# Designing a minibinder against HrtA

A lone tryptophan marked one end of the binding site on the putative hemin import ATP-binding protein HrtA. From there, a largely nonpolar surface ran past several phenylalanines, with charged residues along its margins. The starting design was an 80-residue minibinder with three helices.

Target sequence: MGNVAIKADALVKWFGEGETKTTAVKSASFEANFGELLYIVGPSGSGKTTLLSMISGILKPNEGAVLVEGKNLWQMKSDDIADLRLHKIGFVFQDYHLFPRLTTVENVAIPLILKKMDWNEAIKVALEYLEIVGLKDRAQLQPVKLSGGEQQRVAIARAIAGHPDILIFDEPTASLDGDTGRKIVDFIKTKILNPQRCVIIVTHDSRIYEFADSIMKMEDGKIIGFERNTLHVA

Starting binder: MSEEEKDKFLKLLLKLFIIIFISAFTKKPPKLKKEYEELEEKIDKGIKKYFKKGVDLSEPYRKLNKAFTEKFEKELEKFL

The two are predicted to dock like this:
């Protein structure tokens, strides 16, 4: 019980009504654990993004339940769901979505300021997170001056600055070349994952599967397989 | 800072968040690159203006997150 970060129970999600109804997730059950890197994989249109949205408090399932750290997510009030997203969940998008006119360190500082940290203190703390991702020397640059891999590391630093228990990546290597993508995922596995953090990567990139602790396969809205990688990294 | 200025800034942020999440969900880039860039510029200026002045945006930000939770699916369905 104490190691389960997210539990999904028979989730169903459809969109539309009548003849235009489309069921994107067709009864999905799984668990994601603290201290583990879980991949959710499958072809485009398999329901991965819809499933991710339901477990992170973005889209309400039509049926089933989501428990986040033991709390029934979709029985909470809208304010409480929003607070859970703010304090417990970090999101890193395929396109990073860094604010282009803010510096690197200012981008990382945003979640700290939104939690009422003083601007000067937030910048100081954000520099510490940039050091964690190896970009302290680039703190004063705007995103346009950064490589794709560097921008991804800034997005990671921003996401972890809020101290999330659950960190979610949506297609984190899709915009990167193969070598850069592998380095980013290796970094996530070795430096970002820890016993108090659950990491989920949604991807269709088979070249990075070796980093996963578990791989959950989706097709046509259903979970069709689960593999646990028991290889221990020394 | 006036409540009107706070409301205007939050509406821009909500619009940006909806665009970003729809883009991620549909795997399509945001429509009309010029309009998206203008929105980002207004938000970047607002962030610097309000955050450095120590304006407390926590309650308005909670309202924004509540509005997002309540409105996102409806906005997404327009693109499905």
């Amino acid at each position: 019980m104490g190691n389960v970060a997210i539990k999904a129970d028979a989730l169903v999600k459809w969109f539309g009504e009548g003849e235009t109804k489309t069921t994107a997730v067709k009864s999905a059950s799984f668990e994601a654990n603290f201290g583990e890197l879980l991949y959710i994989v499958g072809p485009s249109g398999s329901g991965k993004t819809t499933l991710l949205s339901m477990i992170s408090g973005i889209l309400k399932p039509n049926e089933g339940a989501v428990l986040v750290e033991g709390k029934n997510l979709w029985q909470m009030k809208s304010d409480d769901i929003a607070d859970l997203r703010l304090h417990k969940i970090g999101f890193v998008f395929q396109d990073y979505h860094l604010f282009p006119r803010l510096t690197t360190v200012e981008n990382v500082a945003i979640p700290l300021i939104l939690k009422k940290m003083d601007w000067n203190e937030a910048i100081k703390v954000a520099l510490e997170y940039l050091e964690i991702v190896g970009l302290k020397d680039r703190a004063q640059l705007q995103p346009v001056k950064l490589s794709g891999g560097e921008q991804q590391r800034v997005a990671i630093a921003r996401a972890i600055a809020g101290h999330p228990d659950i960190l979610i990546f949506d297609e984190p290597t899709a915009s990167l070349d193969g070598d850069t993508g592998r380095k980013i995922v290796d970094f996530i596995k070795t430096k970002i994952l820890n016993p108090q953090r659950c990491v989920i990567i949604v991807t269709h990139d088979s070249r990075i599967y070796e980093f996963a602790d578990s791989i959950m396969k989706m097709e046509d809205g259903k979970i069709i397989g689960f593999e646990r990688n028991t290889l221990h990294v020394a | 800072m006036s409540e009107e200025e706070k409301d205007k800034f939050l509406k821009l942020l909500l619009k940006l968040f909806i665009i970003i999440f729809i883009s991620a969900f549909t795997k399509k880039p945001p429509k009309l690159k010029k309009e998206y860039e203008e929105l980002e510029e207004k938000i970047d200026k607002g962030i610097k203006k309000y955050f450095k002045k120590g304006v407390d945006l926590s309650e308005p930000y909670r309202k924004l997150n509540k509005a997002f939770t309540e409105k996102f699916e409806k906005e997404l369905e327009k693109f499905l």

All structures and changes in binding described here came from a computer model evaluating predicted interfaces, not from measurement. Each trial mutated the best binder so far, called the incumbent, and was compared with it.

## The pocket around target F93

Trial 1 combined F21W and D44S. Binder F21, on helix 1, lay against target I58 and F93. Binder D44, on helix 2, touched target F99 and R101 and hydrogen-bonded to the R101 backbone. The pair was predicted to bind more tightly and became the incumbent. W21 kept the old partners and reached target F91, while S44 gave up the hydrogen bond and sat against target R101 and L102. The larger ring may have filled the nonpolar pocket better, though neither mutation was tested alone.

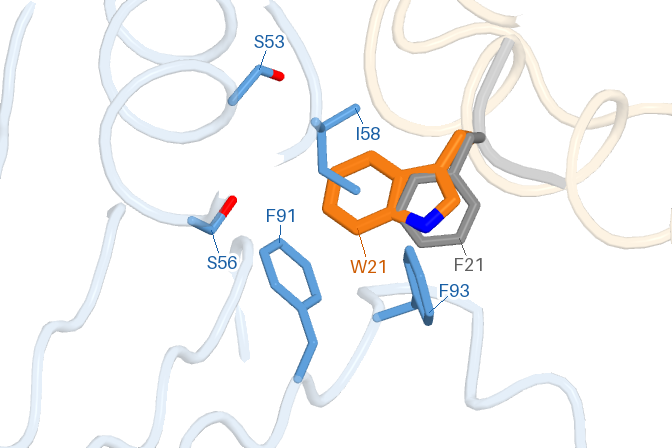
F21W near target I58, F91 and F93, with the old side chain in gray, the new one in orange and target residues in blue. These views use one predicted model apiece and draw its polar contacts as dashes; the discussion ignores those that don't recur across predictions.

Trial 2 introduced W21Y and K27I. W21 touched target I58, F91 and F93, and K27, in the loop after helix 1, formed a salt bridge with target D170. Predicted binding was weaker, so the incumbent stayed. Y21 no longer reached F91, and I27 found no lasting partner. Lost packing, lost charge pairing or both could have been responsible.

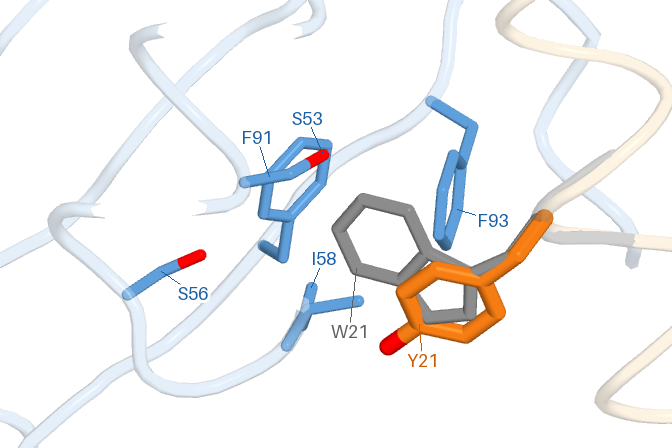
W21Y beside target I58, F91 and F93.

## Target W119 and the far end of helix 3

Trial 3 paired F51Y with L80R. Binder F51, on helix 2, nestled against target I113, L114 and W119, while the terminal L80 rested on target F15. The result was a large predicted loss, and the variant was dropped. Y51 retained only W119, and R80 still touched F15. A hydroxyl and a charged side chain had arrived at nonpolar surfaces, where shedding water was probably costly.

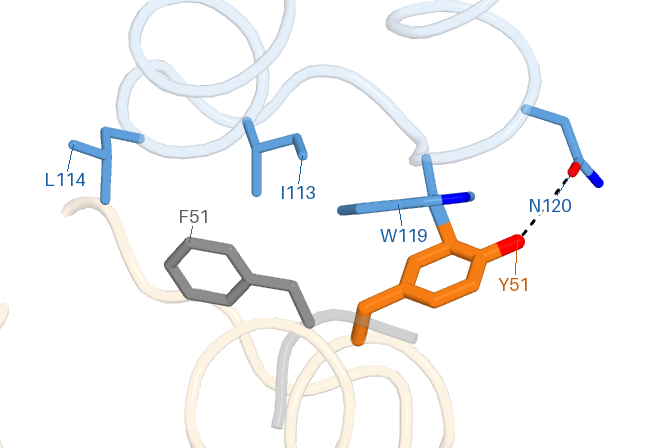
F51Y near target I113, L114 and W119.

Trial 4 made K48A and F72L. Binder K48 lay along target L102 and formed a salt bridge with target E106; F72, on helix 3, covered target I58 and L59. These mutations were expected to reduce affinity and were not kept. A48 lost the bridge and only grazed L102, while L72 let go of I58. Binder N65 and T69 also lost their hydrogen bonds to target R85, although N65 formed new ones with target S78. Shortening both side chains seemed to remove more than this rearrangement restored.

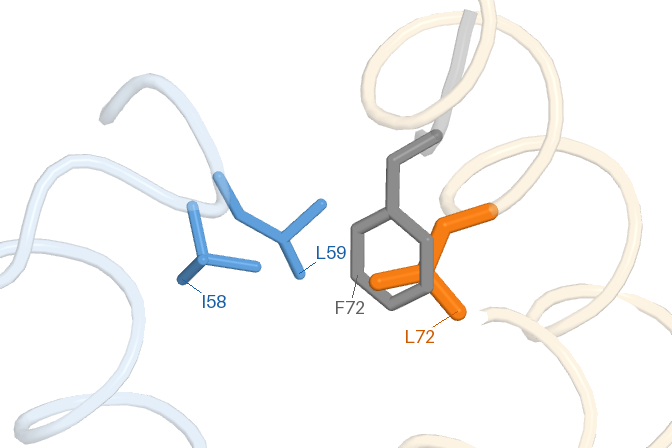
F72L beside target I58 and L59.

Trial 5 combined F51Y with F72W, replacing the rings that touched target I113, L114 and W119 and target I58 and L59, respectively. The variant was predicted to bind more weakly, leaving the incumbent in place. W72 preserved its contacts and binder K27 gained a hydrogen bond to target T49, but Y51 lost L114. Tyrosine's repeated loss of that contact suggested a poor fit, although W72 may have contributed.

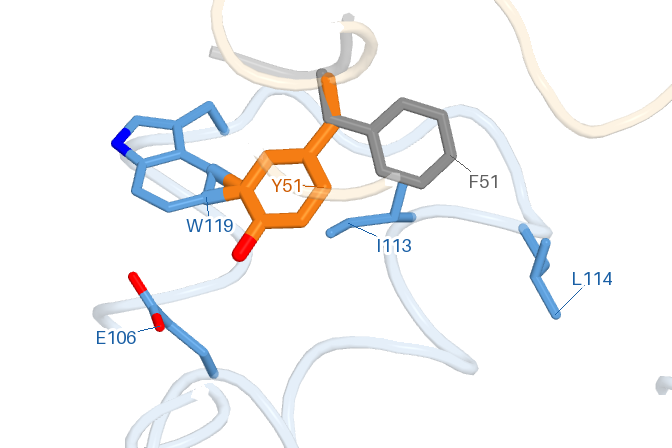
F51Y with target E106, I113, L114 and W119.

Trial 6 brought F25I and F51G. F25, on helix 1, touched target T49, T50 and L59, and F51 still sat against target I113, L114 and W119. Predicted binding was much stronger, and this became the incumbent. I25 kept L59 and exchanged the threonines for target S53. G51 only brushed I113 and W119, but its neighbors shifted: binder I47 left target F99 and L102 for I110, and binder K48 reached target W119. Binder K27 also hydrogen-bonded to target T49. Removing the bulky rings may have let the helices settle more closely, but the credit could not be divided between the mutations.

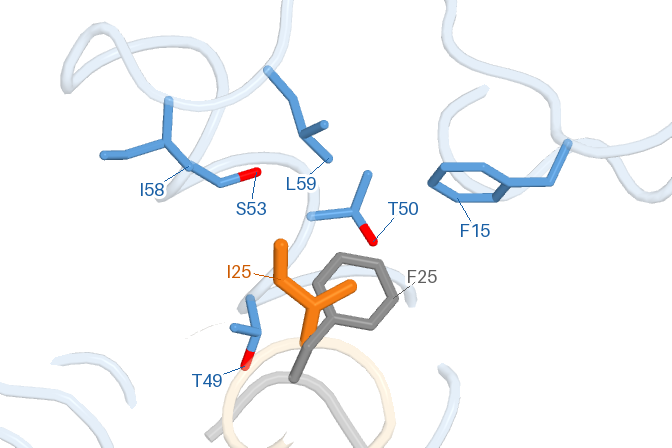
F25I among target T49, T50, S53 and L59.

## Around target F99 and the polar margins

Trial 7 tested I19V and I43V. Binder I19 had no persistent target contact, and I43 leaned on target F99. Predicted binding was essentially unchanged, so the incumbent remained. V19 stayed clear of the target and V43 still touched F99, suggesting that a shorter branched side chain sufficed. Binder S44 picked up F99, while binder I47 lost target I110.

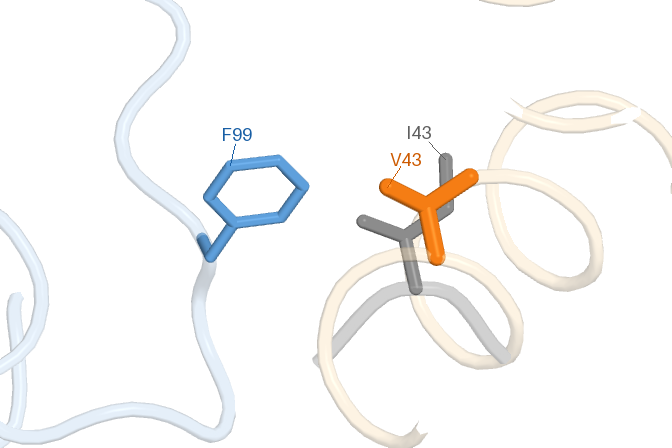
I43V next to target F99.

Trial 8 combined I43V, at the contact with target F99, and I47L, at the contact with target I110. The variant was predicted to bind about as tightly as the incumbent and was set aside. V43 held F99, and L47 touched both F99 and I110. New contacts elsewhere, including a hydrogen bond from binder K27 to target Q94, brought no evident benefit. This stretch apparently tolerated similar aliphatic shapes.

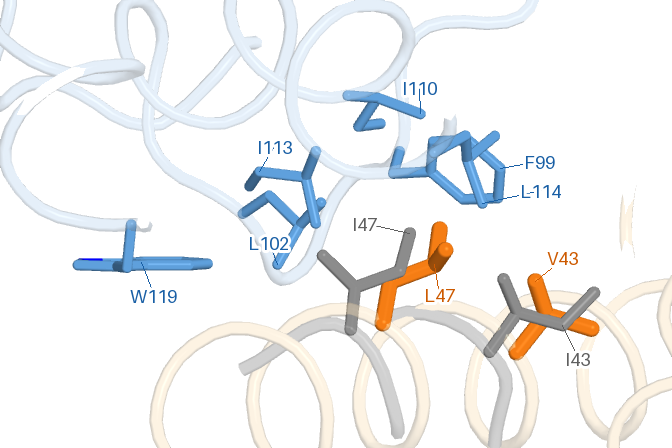
I47L and I43V near target F99, L102 and I110.

Trial 9 made E40I and E73D. Binder E40 lay against target F99 and P100, while E73 formed a salt bridge with target K13 and touched target L59. There was no clear predicted gain or loss, and neither mutation was kept. I40 had the same partners as the glutamate. D73 preserved the bridge and traded L59 for a hydrogen bond to the target K60 backbone, perhaps an even exchange.

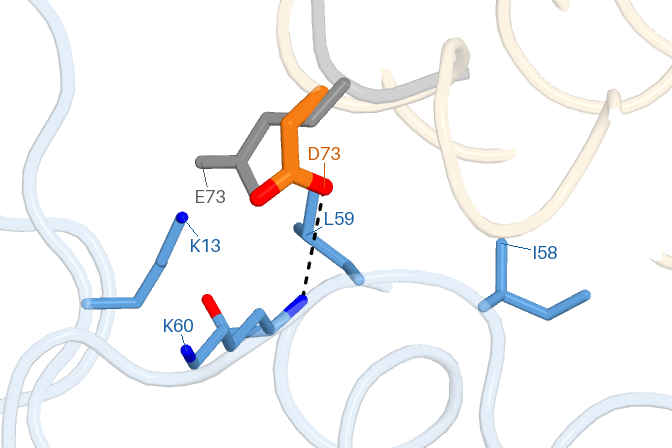
E73D beside target K13, L59 and K60.

Trial 10 introduced K48I and Y61F. K48 touched target L102 and W119 and paired with target E106; Y61, on helix 3, rested on target L86 and L114. Expected affinity held steady, as did the incumbent. I48 kept only L102, and F61 retained both leucines. Neither the salt bridge nor the tyrosine hydroxyl seemed essential here, which also cautioned against blaming trial 4 on the lost bridge alone.

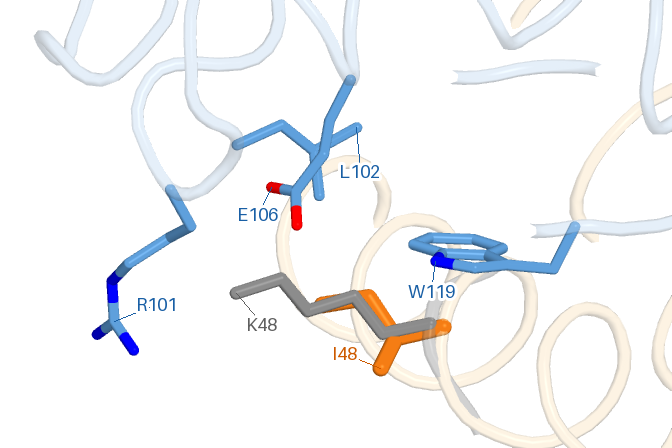
K48I near target L102, E106 and W119.

Trial 11 paired Y36W with E40K. Binder Y36, on helix 2, hydrogen-bonded to target H97, and E40 touched target F99 and P100. Predicted binding scarcely moved, and the pair was not adopted. W36 merely skimmed H97, as K40 did F99. Loosening both contacts at little cost suggested that this edge contributed little.

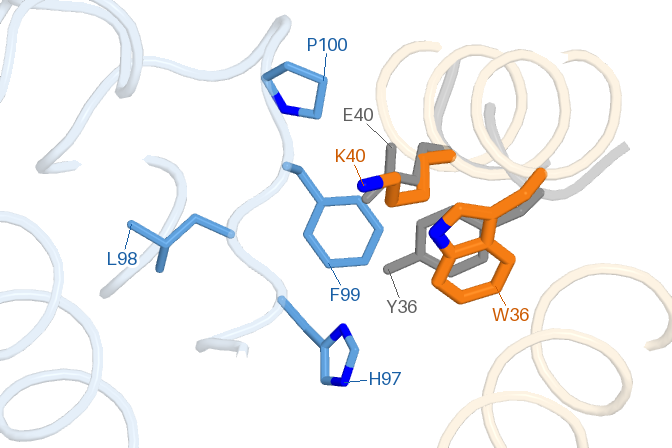
E40K and Y36W near target H97, F99 and P100.

Trial 12 made E41I and K66I. Binder E41 formed a salt bridge with target R101, and binder K66 formed one with target D79. The predicted effect was neutral, so the incumbent stood. Both bridges disappeared, but I41 still touched R101, and I66 met target S78 and D79. Salt bridges exposed to water often contribute little, and nonpolar contact may have covered the difference.

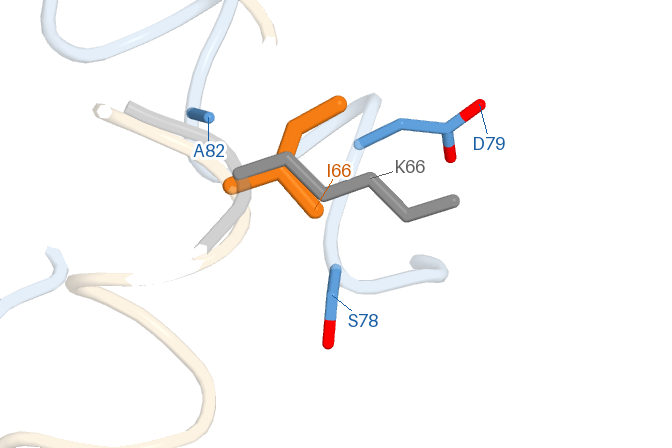
K66I beside target S78 and D79.

Trial 13 combined K53G and E73D. Binder K53 had no regular partner on the target, while E73 engaged target K13 and L59. Predicted affinity stayed level, and nothing was carried forward. G53 remained out of contact, and binder K48 slipped off target W119. D73 again kept the K13 bridge and bonded to the target K60 backbone, suggesting that either acidic residue could serve.

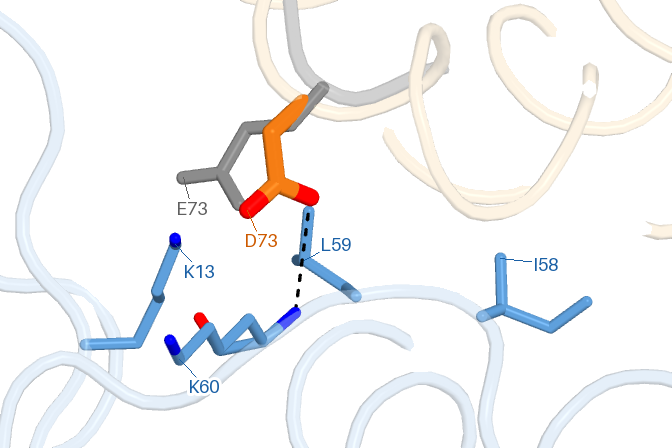
E73D with target K13, L59 and K60.

## The nonpolar patches at target I58 and L114

Trial 14 introduced W21L and G51Y. W21 by then touched target S53, I58, F91 and F93, whereas G51 hardly met target I113 and W119. The variant was predicted to bind far more weakly and was discarded. L21 lost S53 and F91. Y51 touched only W119, binder K48 lost that tryptophan, and binder I25 moved from target S53 to T49. An underfilled pocket and renewed crowding near W119 were both plausible causes.

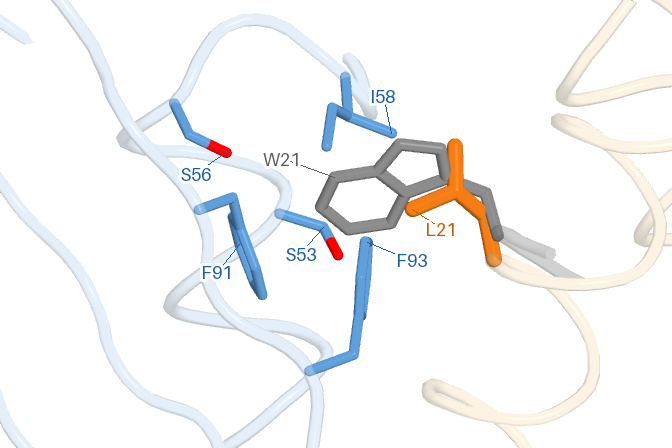
W21L near target S53, I58, F91 and F93.

Trial 15 made L57Y and F68W, both on helix 3. L57 touched target L114, and F68 touched target I58. The pair was expected to reduce affinity sharply and was not retained. Each new ring kept its predecessor's partner, but binder I25, T69 and E70 lost their packing against target S53, I81 and S78, respectively. The extra bulk may have pushed the binder out of its close fit.

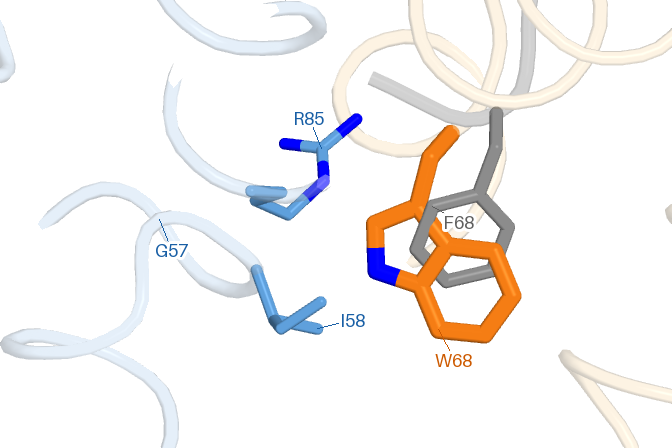
F68W beside target G57, I58 and R85.

## The interface as a whole

The best design was the one from trial 6, carrying F21W, F25I, D44S and F51G. It was predicted to bind much more tightly than the starting design, and its interface was modelled with confidence.

Final binder: MSEEEKDKFLKLLLKLFIIIWISAITKKPPKLKKEYEELEEKISKGIKKYGKKGVDLSEPYRKLNKAFTEKFEKELEKFL

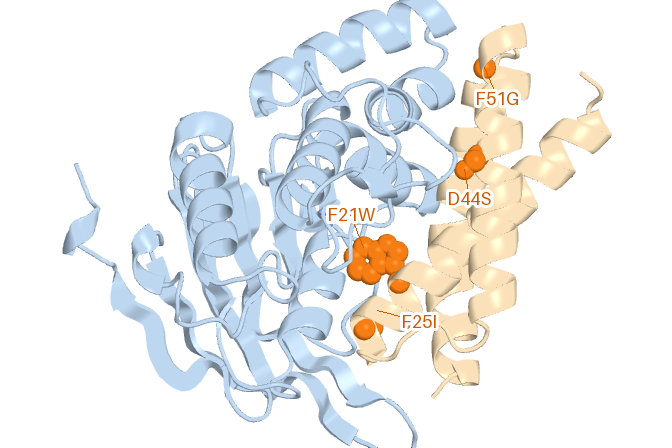
The final complex, with the target in pale blue, the binder in pale orange and side chains that differ from the start as orange spheres.

Because mutations came in pairs, preferences at single positions remained inferences. The predictions favored a nonpolar core with carefully matched sizes: tryptophan at binder position 21 to reach target F91 alongside I58 and F93, and a compact isoleucine at 25 against target S53 and L59. Near target W119, they favored glycine at binder 51, with an aliphatic residue at 47 reaching target I110. Along helix 3, they favored keeping L57 and an aromatic ring at 61 against target L114, F68 and F72 against target I58, and the terminal L80 on target F15.

At the margins, the predictions supported retaining binder K27 opposite target D170 and accepted either acid at 73 opposite target K13. Binder positions 36, 40, 41, 43, 48 and 66 tolerated substitution without a predicted gain. The changes to avoid were those that accompanied predicted losses: tyrosine at 51, a smaller residue in place of W21, resizing F72, enlarging 57 and 68 together, and placing a charge at 80.